User: The target is a nucleotidyltransferase domain-containing protein from a Deltaproteobacteria bacterium.

Target sequence: MESALLRTRLARALEAHGDVELALLFGSRARGDAGPSSDIDVAVIGRSIDAIGLAIELTDAIGIPVDVVDLSGDPPLALLLAVLHDGIKINEGRPGAYGRFLARSLMVLETDLPAHRAMQRAFIRRVAARGLSGGR

Starting minibinder: SFEERKEAFKALFKERGESNKIGQISEAKELAREELKKENPDDEVIADLLRIAVEILKELKKEQ

Here is the predicted structure of the unmutated complex.
């Protein structure tokens, strides 16, 4: 199934789910590197999301296994980064939901700087191993 | 395409004096912050900038 057709079918299936304020396709199907047996990865934001129930309904509508992850609240950082890396908006059931998701994601990246923390740790380890300006 | 837009943003980062990976992440976040402050923010520009930041973060993790 072509990516654009997949997103259109997912969006149509999501119209019946008023609890879903934002939905994004991510993972291999969003990147265009999916094999025929690849699952469809969908991230959602909303109120009282039933991720398992939604996965079942989307799988029935599409005919390919759909995995649904809930980004509502405070999702694990690794999951947020995966969605930011290759997420494509498929449904915005509540106006402004995408903009709010992006703004919150920027705040998370600013307050939790994995690259900055990794660089700090690497720098500290190098200083400890080599001594800087006559020892620490 | 995203790849074309990514290369345009990376050229802009270099023009603004940021050529290393930490600097590019910081510039991508700064440009996303500037876009959010506009009267009519372009969500796709913000999404591209955050995606670029995440891609570079992943490259840094591989180097460690």
């Amino acid at each position: 199934m072509e990516s654009a057709l997949l997103r259109t079918r997912l969006a149509r299936a999501l119209e019946a789910h008023g609890d879903v304020e934002l939905a994004l396709l991510f993972g291999s199907r969003a990147r265009g590197d999916a094999g025929p047996s690849s699952d469809i990865d969908v991230a959602v934001i909303g109120r009282s999301i039933d991720a398992i129930g939604l996965a079942i309904e989307l799988t029935d509508a599409i005919g390919i296994p759909v995995d649904v992850v809930d980004l509502s609240g405070d999702p694990p950082l690794a999951l947020l980064l995966a969605v930011l890396h290759d997420g494509i908006k498929i449904n915005e059931g509540r106006p402004g939901a995408y903009g709010r998701f992006l703004a919150r994601s920027l705040m998370v990246l600013e307050t939790d700087l994995p690259a900055h923390r990794a660089m700090q740790r690497a720098f500290i380890r190098r200083v400890a191993a080599r001594g800087l300006s006559g020892g620490r | 395409s995203f790849e074309e837009r990514k290369e345009a943003f990376k050229a802009l980062f270099k023009e603004r004096g940021e050529s290393n990976k930490i600097g590019q992440i910081s510039e991508a976040k700064e440009l996303a912050r500037e876009e959010l402050k506009k009267e009519n923010p372009d969500d796709e520009v913000i999404a591209d900038l955050l995606r670029i930041a995440v891609e570079i973060l992943k490259e840094l993790k591989k180097e460690q």

Expert: Every structure and binding outcome here is a computed prediction rather than an experimental measurement.

User: What does I22K/L57I do to the binder?

Expert: Predicted binding is essentially unchanged, so the starting design remains the current lead. Binder I22 rests against target M119, a contact that lysine gives up. Binder L57 has no stable partner, while I57 just grazes target L109. Either both swaps matter little or their effects cancel.

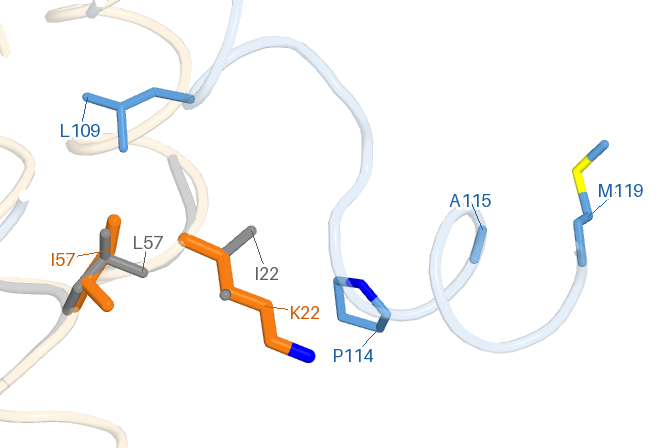
I22K/L57I near target L109, P114, A115 and M119, with old side chains in gray, new ones in orange and target residues in blue. Dashes in these pictures mark polar contacts in a single prediction; the text counts only contacts that most of the models share.

User: What about L50V, in the third helix?

Expert: Predicted binding is sharply reduced. Binder L50 nestles against target L102 and L106. Valine keeps L106 but trades L102 for L84, the binder shifts, and its D43 also loses target L102. Although both side chains are hydrophobic, valine is probably too short to fill this space in the original orientation.

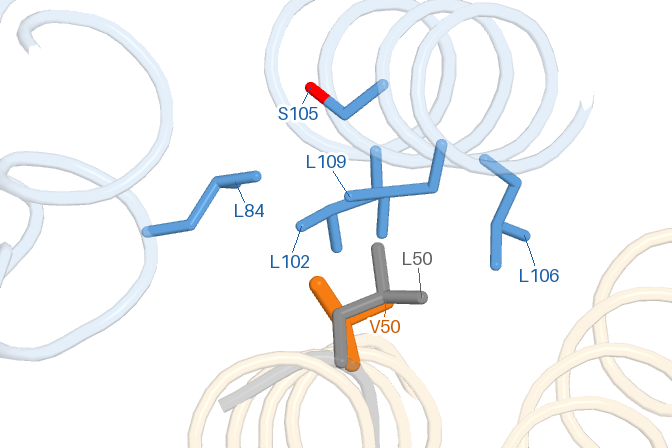
L50V with target L84, L102, S105, L106 and L109.

User: And R51F, next door?

Expert: This mutant shows a large reduction in predicted binding. Binder R51 lies against target H85 and hydrogen-bonds to its backbone. With phenylalanine, the binder cannot be placed reliably, so the new contacts are unknown. A rigid ring may be a poor substitute for a long, flexible, charged side chain.

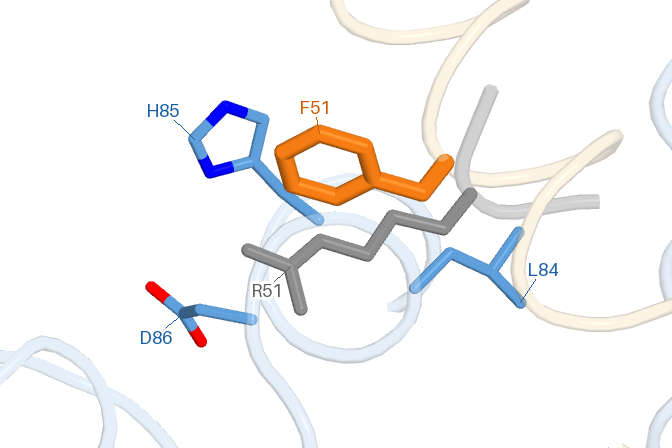
R51F beside target L84, H85 and D86.

User: How does L36N/Q64S fare?

Expert: Predicted binding is greatly reduced. Binder L36, in the second helix, covers target A103, which asparagine only brushes. At the binder's tail, Q64 makes glancing contact with target A118 and M119, and serine loses it. Weakening the hydrophobic contact at 36 is a plausible cause, but the swaps are not tested separately.

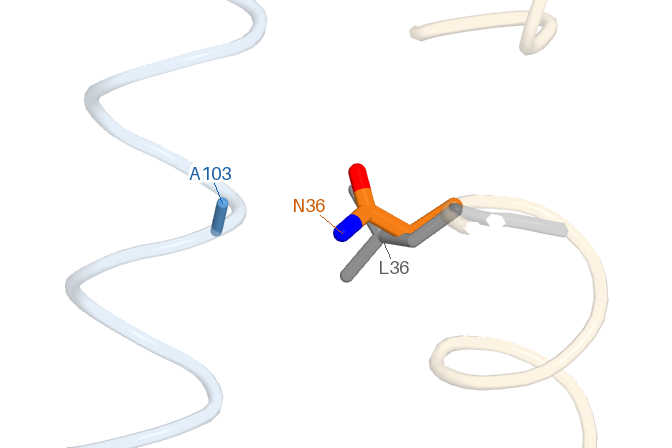
L36N near target A103, with the old binder overlaid on the new pose.

User: What happens with E44N/R51V?

Expert: The pair leaves predicted binding much reduced, with no trustworthy arrangement of the complex. In the current lead, binder E44 only skims target Y98, whereas R51 engages target H85. Valine has neither arginine's reach nor its charge, which could explain the loss, though E44N may contribute.

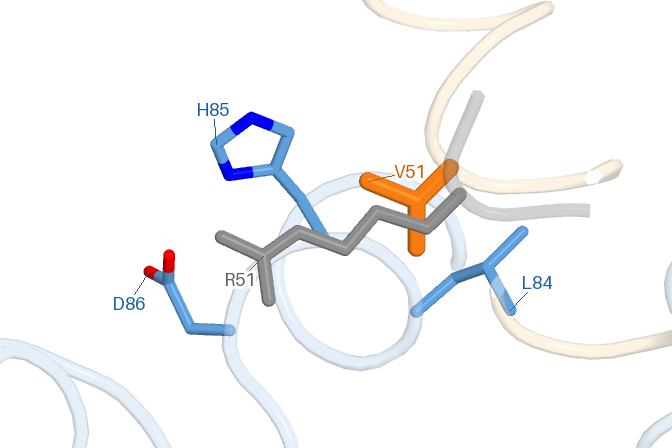
R51V beside target L84, H85 and D86.

User: And K29R/R51H?

Expert: Predicted binding is again heavily reduced, and the binder's position is too uncertain to read new contacts. Binder K29 normally lies across target L106 and L109, and arginine would bring a bulkier charged tip to those leucines. Histidine at 51 is shorter than arginine and mostly neutral, so it may suit target H85 less well. Either swap could be responsible.

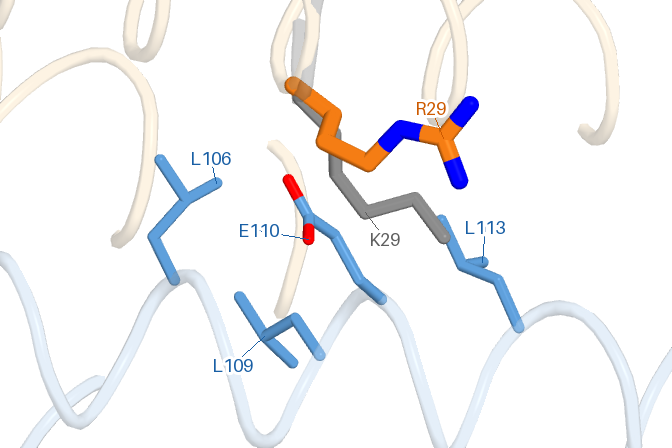
K29R among target L106, L109, E110 and L113.

User: What does E55Y do?

Expert: It reduces predicted binding, though less drastically. Binder E55 leans on target H85, while tyrosine makes only slight contact. The binder shifts and its R51 gains a hydrogen bond to the backbone of target G87, apparently without making up the difference. The bulky ring may fit poorly beside H85.

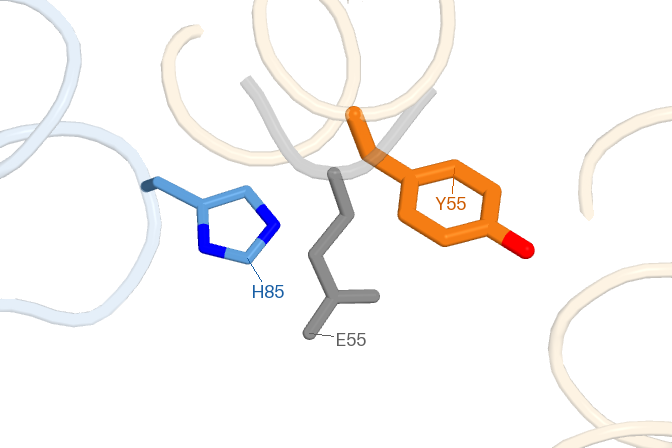
E55Y next to target H85.

User: How about A32F?

Expert: A steep reduction in predicted binding follows. Binder A32 sits directly against target L106, and with phenylalanine no dependable docking emerges. The likely reading is that the helices approach closely here, leaving room for a methyl group but not a ring.

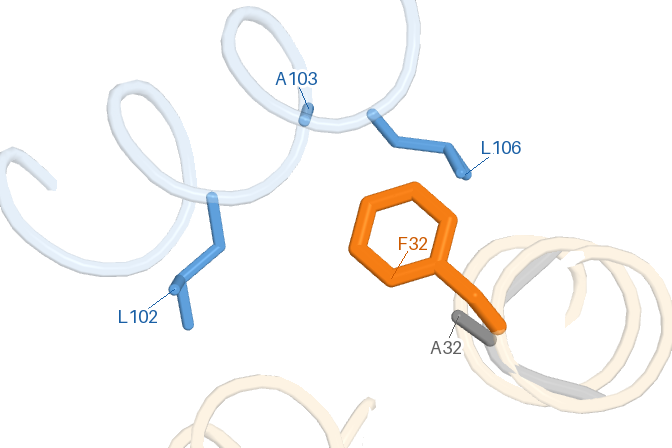
A32F overlaid on the earlier design's pose, with target L102, A103 and L106.

User: And R51P?

Expert: Predicted binding is severely reduced, and the binder's placement is again uncertain. Proline removes the long side chain that meets target H85. It also lacks the backbone NH needed for helical hydrogen bonding, so it may distort the binder's third helix.

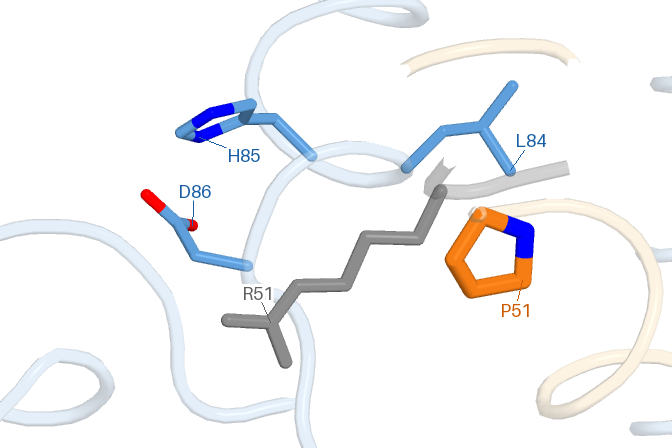
R51P overlaid on the earlier design's pose, with target L84, H85 and D86.

User: What comes of K29L?

Expert: Predicted binding is improved, and this mutant becomes the current lead. Leucine touches the same target residues as lysine, L106 and L109, but probably suits them better because it brings no charge to a greasy surface. The binder also shifts, so that its R33 gains contact with target L106 and its E55 leaves target H85.

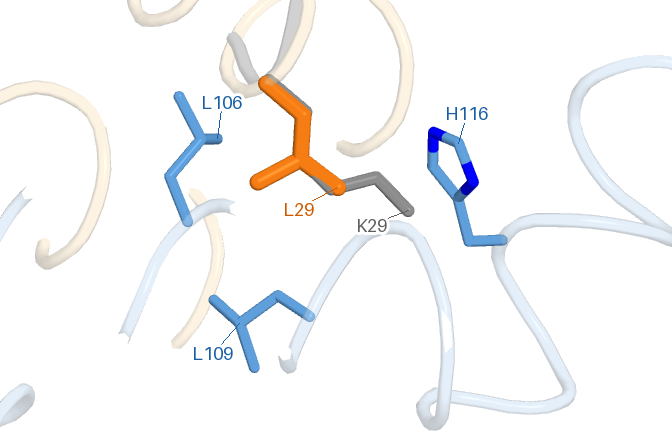
K29L near target L106, L109 and H116, with the old binder overlaid on the new pose.

User: With K29L in place, what does G23A do?

Expert: It leaves predicted binding about the same and is not kept. Neither glycine nor alanine at this position in the binder's second helix holds a lasting contact with the target. Alanine generally favors helices, but that brings no evident benefit here, although the binder moves.

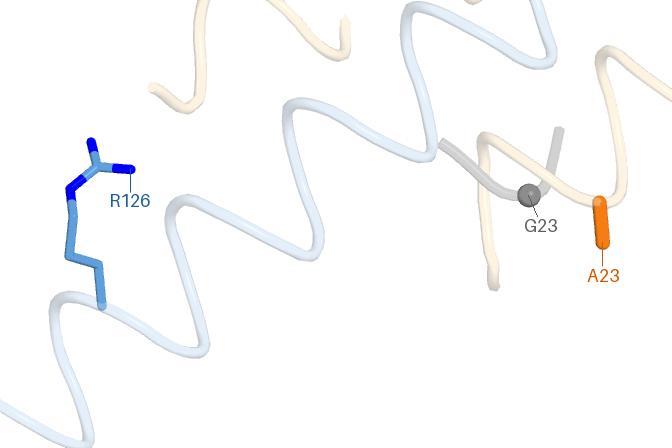
G23A with target R126.

User: What about R51L?

Expert: Compared with the current lead, predicted binding is reduced. Leucine still rests on target H85, but its side chain cannot hydrogen-bond to the backbone, and binder V54 loses target L81. Hydrophobic contact alone seems to replace only part of what arginine provides.

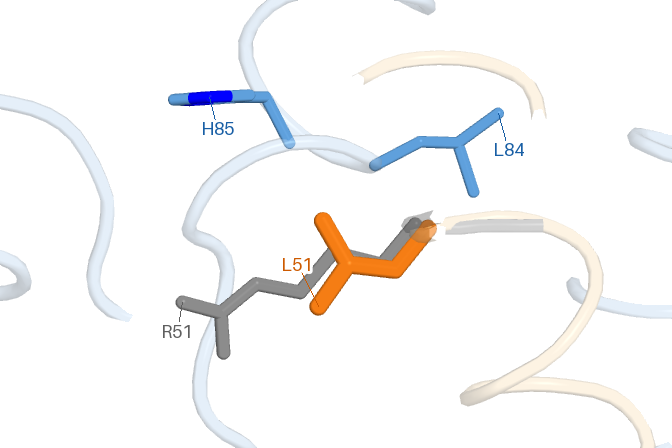
R51L beside target L84 and H85.

User: How does F13M/K62R turn out?

Expert: This pair improves predicted binding and joins K29L in the current lead. Binder position 13 is in the first helix and 62 is near the end of the third, and neither consistently touches the target before or after. The contacts do not explain the gain, and neither swap can be credited alone.

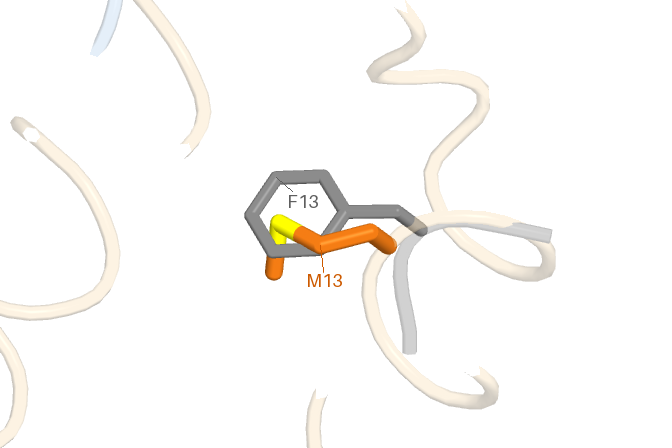
F13M with the old binder overlaid on the new pose and no target residue close enough to draw.

User: And E34K/R51K on that background?

Expert: Predicted binding is effectively unchanged, so the current lead stands. Binder position 34 has no regular target partner with either charge. Lysine at 51 stays against target H85 but loses the backbone hydrogen bond. Unless E34K is compensating, that bond is dispensable, and the length and positive charge shared by lysine and arginine may matter more.

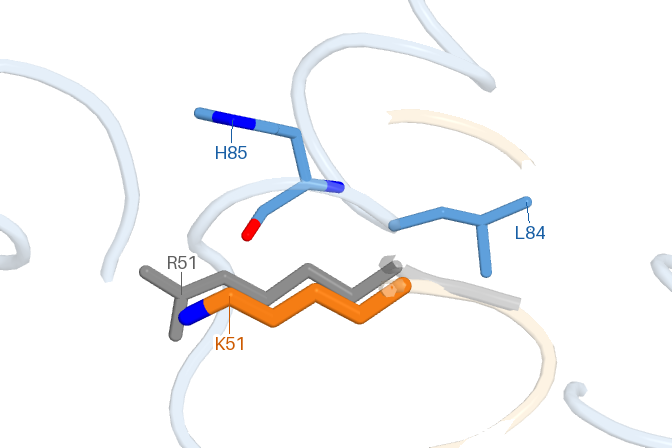
R51K beside target L84 and H85.

User: What does E30L/L57R do?

Expert: There is no real change in predicted binding, and neither swap is carried forward. Binder position 30 stays out of the interface. Binder L57 only grazes target L81, whereas arginine settles against it and forms a salt bridge with target D112. The binder shifts, bringing its I25 onto target L113 but pulling its I22 off target M119 and its K58 off target H85. Those losses may offset the gains.

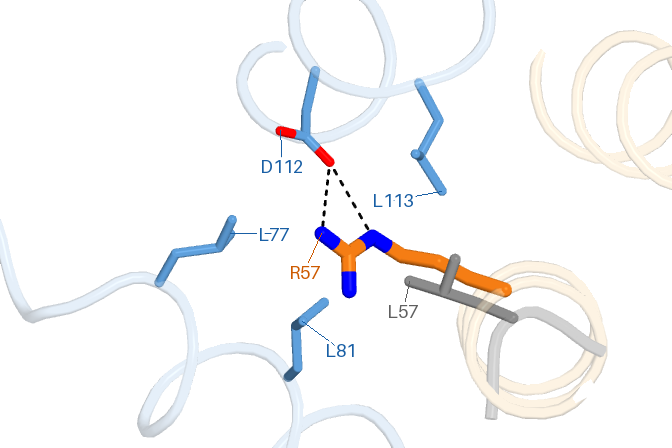
L57R among target L77, L81, D112 and L113.

User: What about R16A/D43S?

Expert: Predicted binding is reduced. Binder position 16 holds no target contact as either residue. Binder D43 touches target Y98 and L102, and the smaller serine keeps only Y98, while binder E55 gains a hydrogen bond to target H85. Uncovering L102 may be the cost, although R16A could also act by changing the binder's first helix.

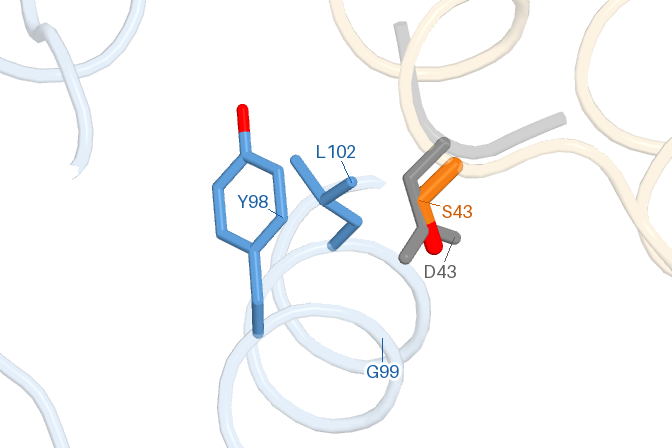
D43S with target Y98, G99 and L102.

User: Which design is best overall?

Expert: The one carrying F13M/K29L/K62R. Its predicted binding is greatly improved over the start, and its interface is modelled with confidence.

Final sequence: SFEERKEAFKALMKERGESNKIGQISEALELAREELKKENPDDEVIADLLRIAVEILKELKREQ

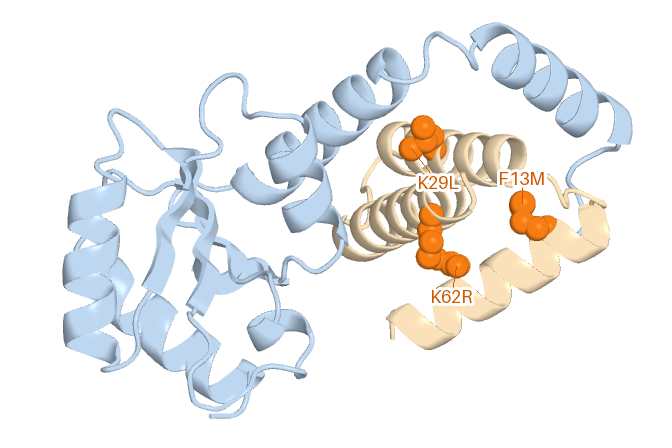
The final complex, with the target in pale blue, the binder in pale orange and side chains that differ from the start as orange spheres.

User: So what does this target want from a binder?

Expert: The predictions favor close hydrophobic coverage of the target helix bearing L102, A103, L106 and L109. The binder supplies leucine at 29 for L106 and L109, a small alanine at 32 against L106, leucine at 36 over A103, and leucine at 50 spanning L102 and L106. Binder I46 and A47 add to the cover on L102, and binder V54 meets target L81, L84 and H85, though those positions are never varied.

Around this core, the predictions favor a long, positively charged side chain at binder 51 against target H85, either arginine or apparently lysine. The best design also keeps binder D43 against target Y98 and L102, and a salt bridge from binder R33 to target E110. Binder I22 reaches target H116 and M119 but seems less critical. M13 and R62 help as a pair for reasons the contacts do not reveal.

The predictions argue against a bulky ring at binder 32 or 55, valine at 50, and phenylalanine, proline or leucine at 51, and they prefer leucine to lysine at 29. Asparagine at 36, serine at 43, and valine or histidine at 51 are also suspect, though each appears only alongside another swap.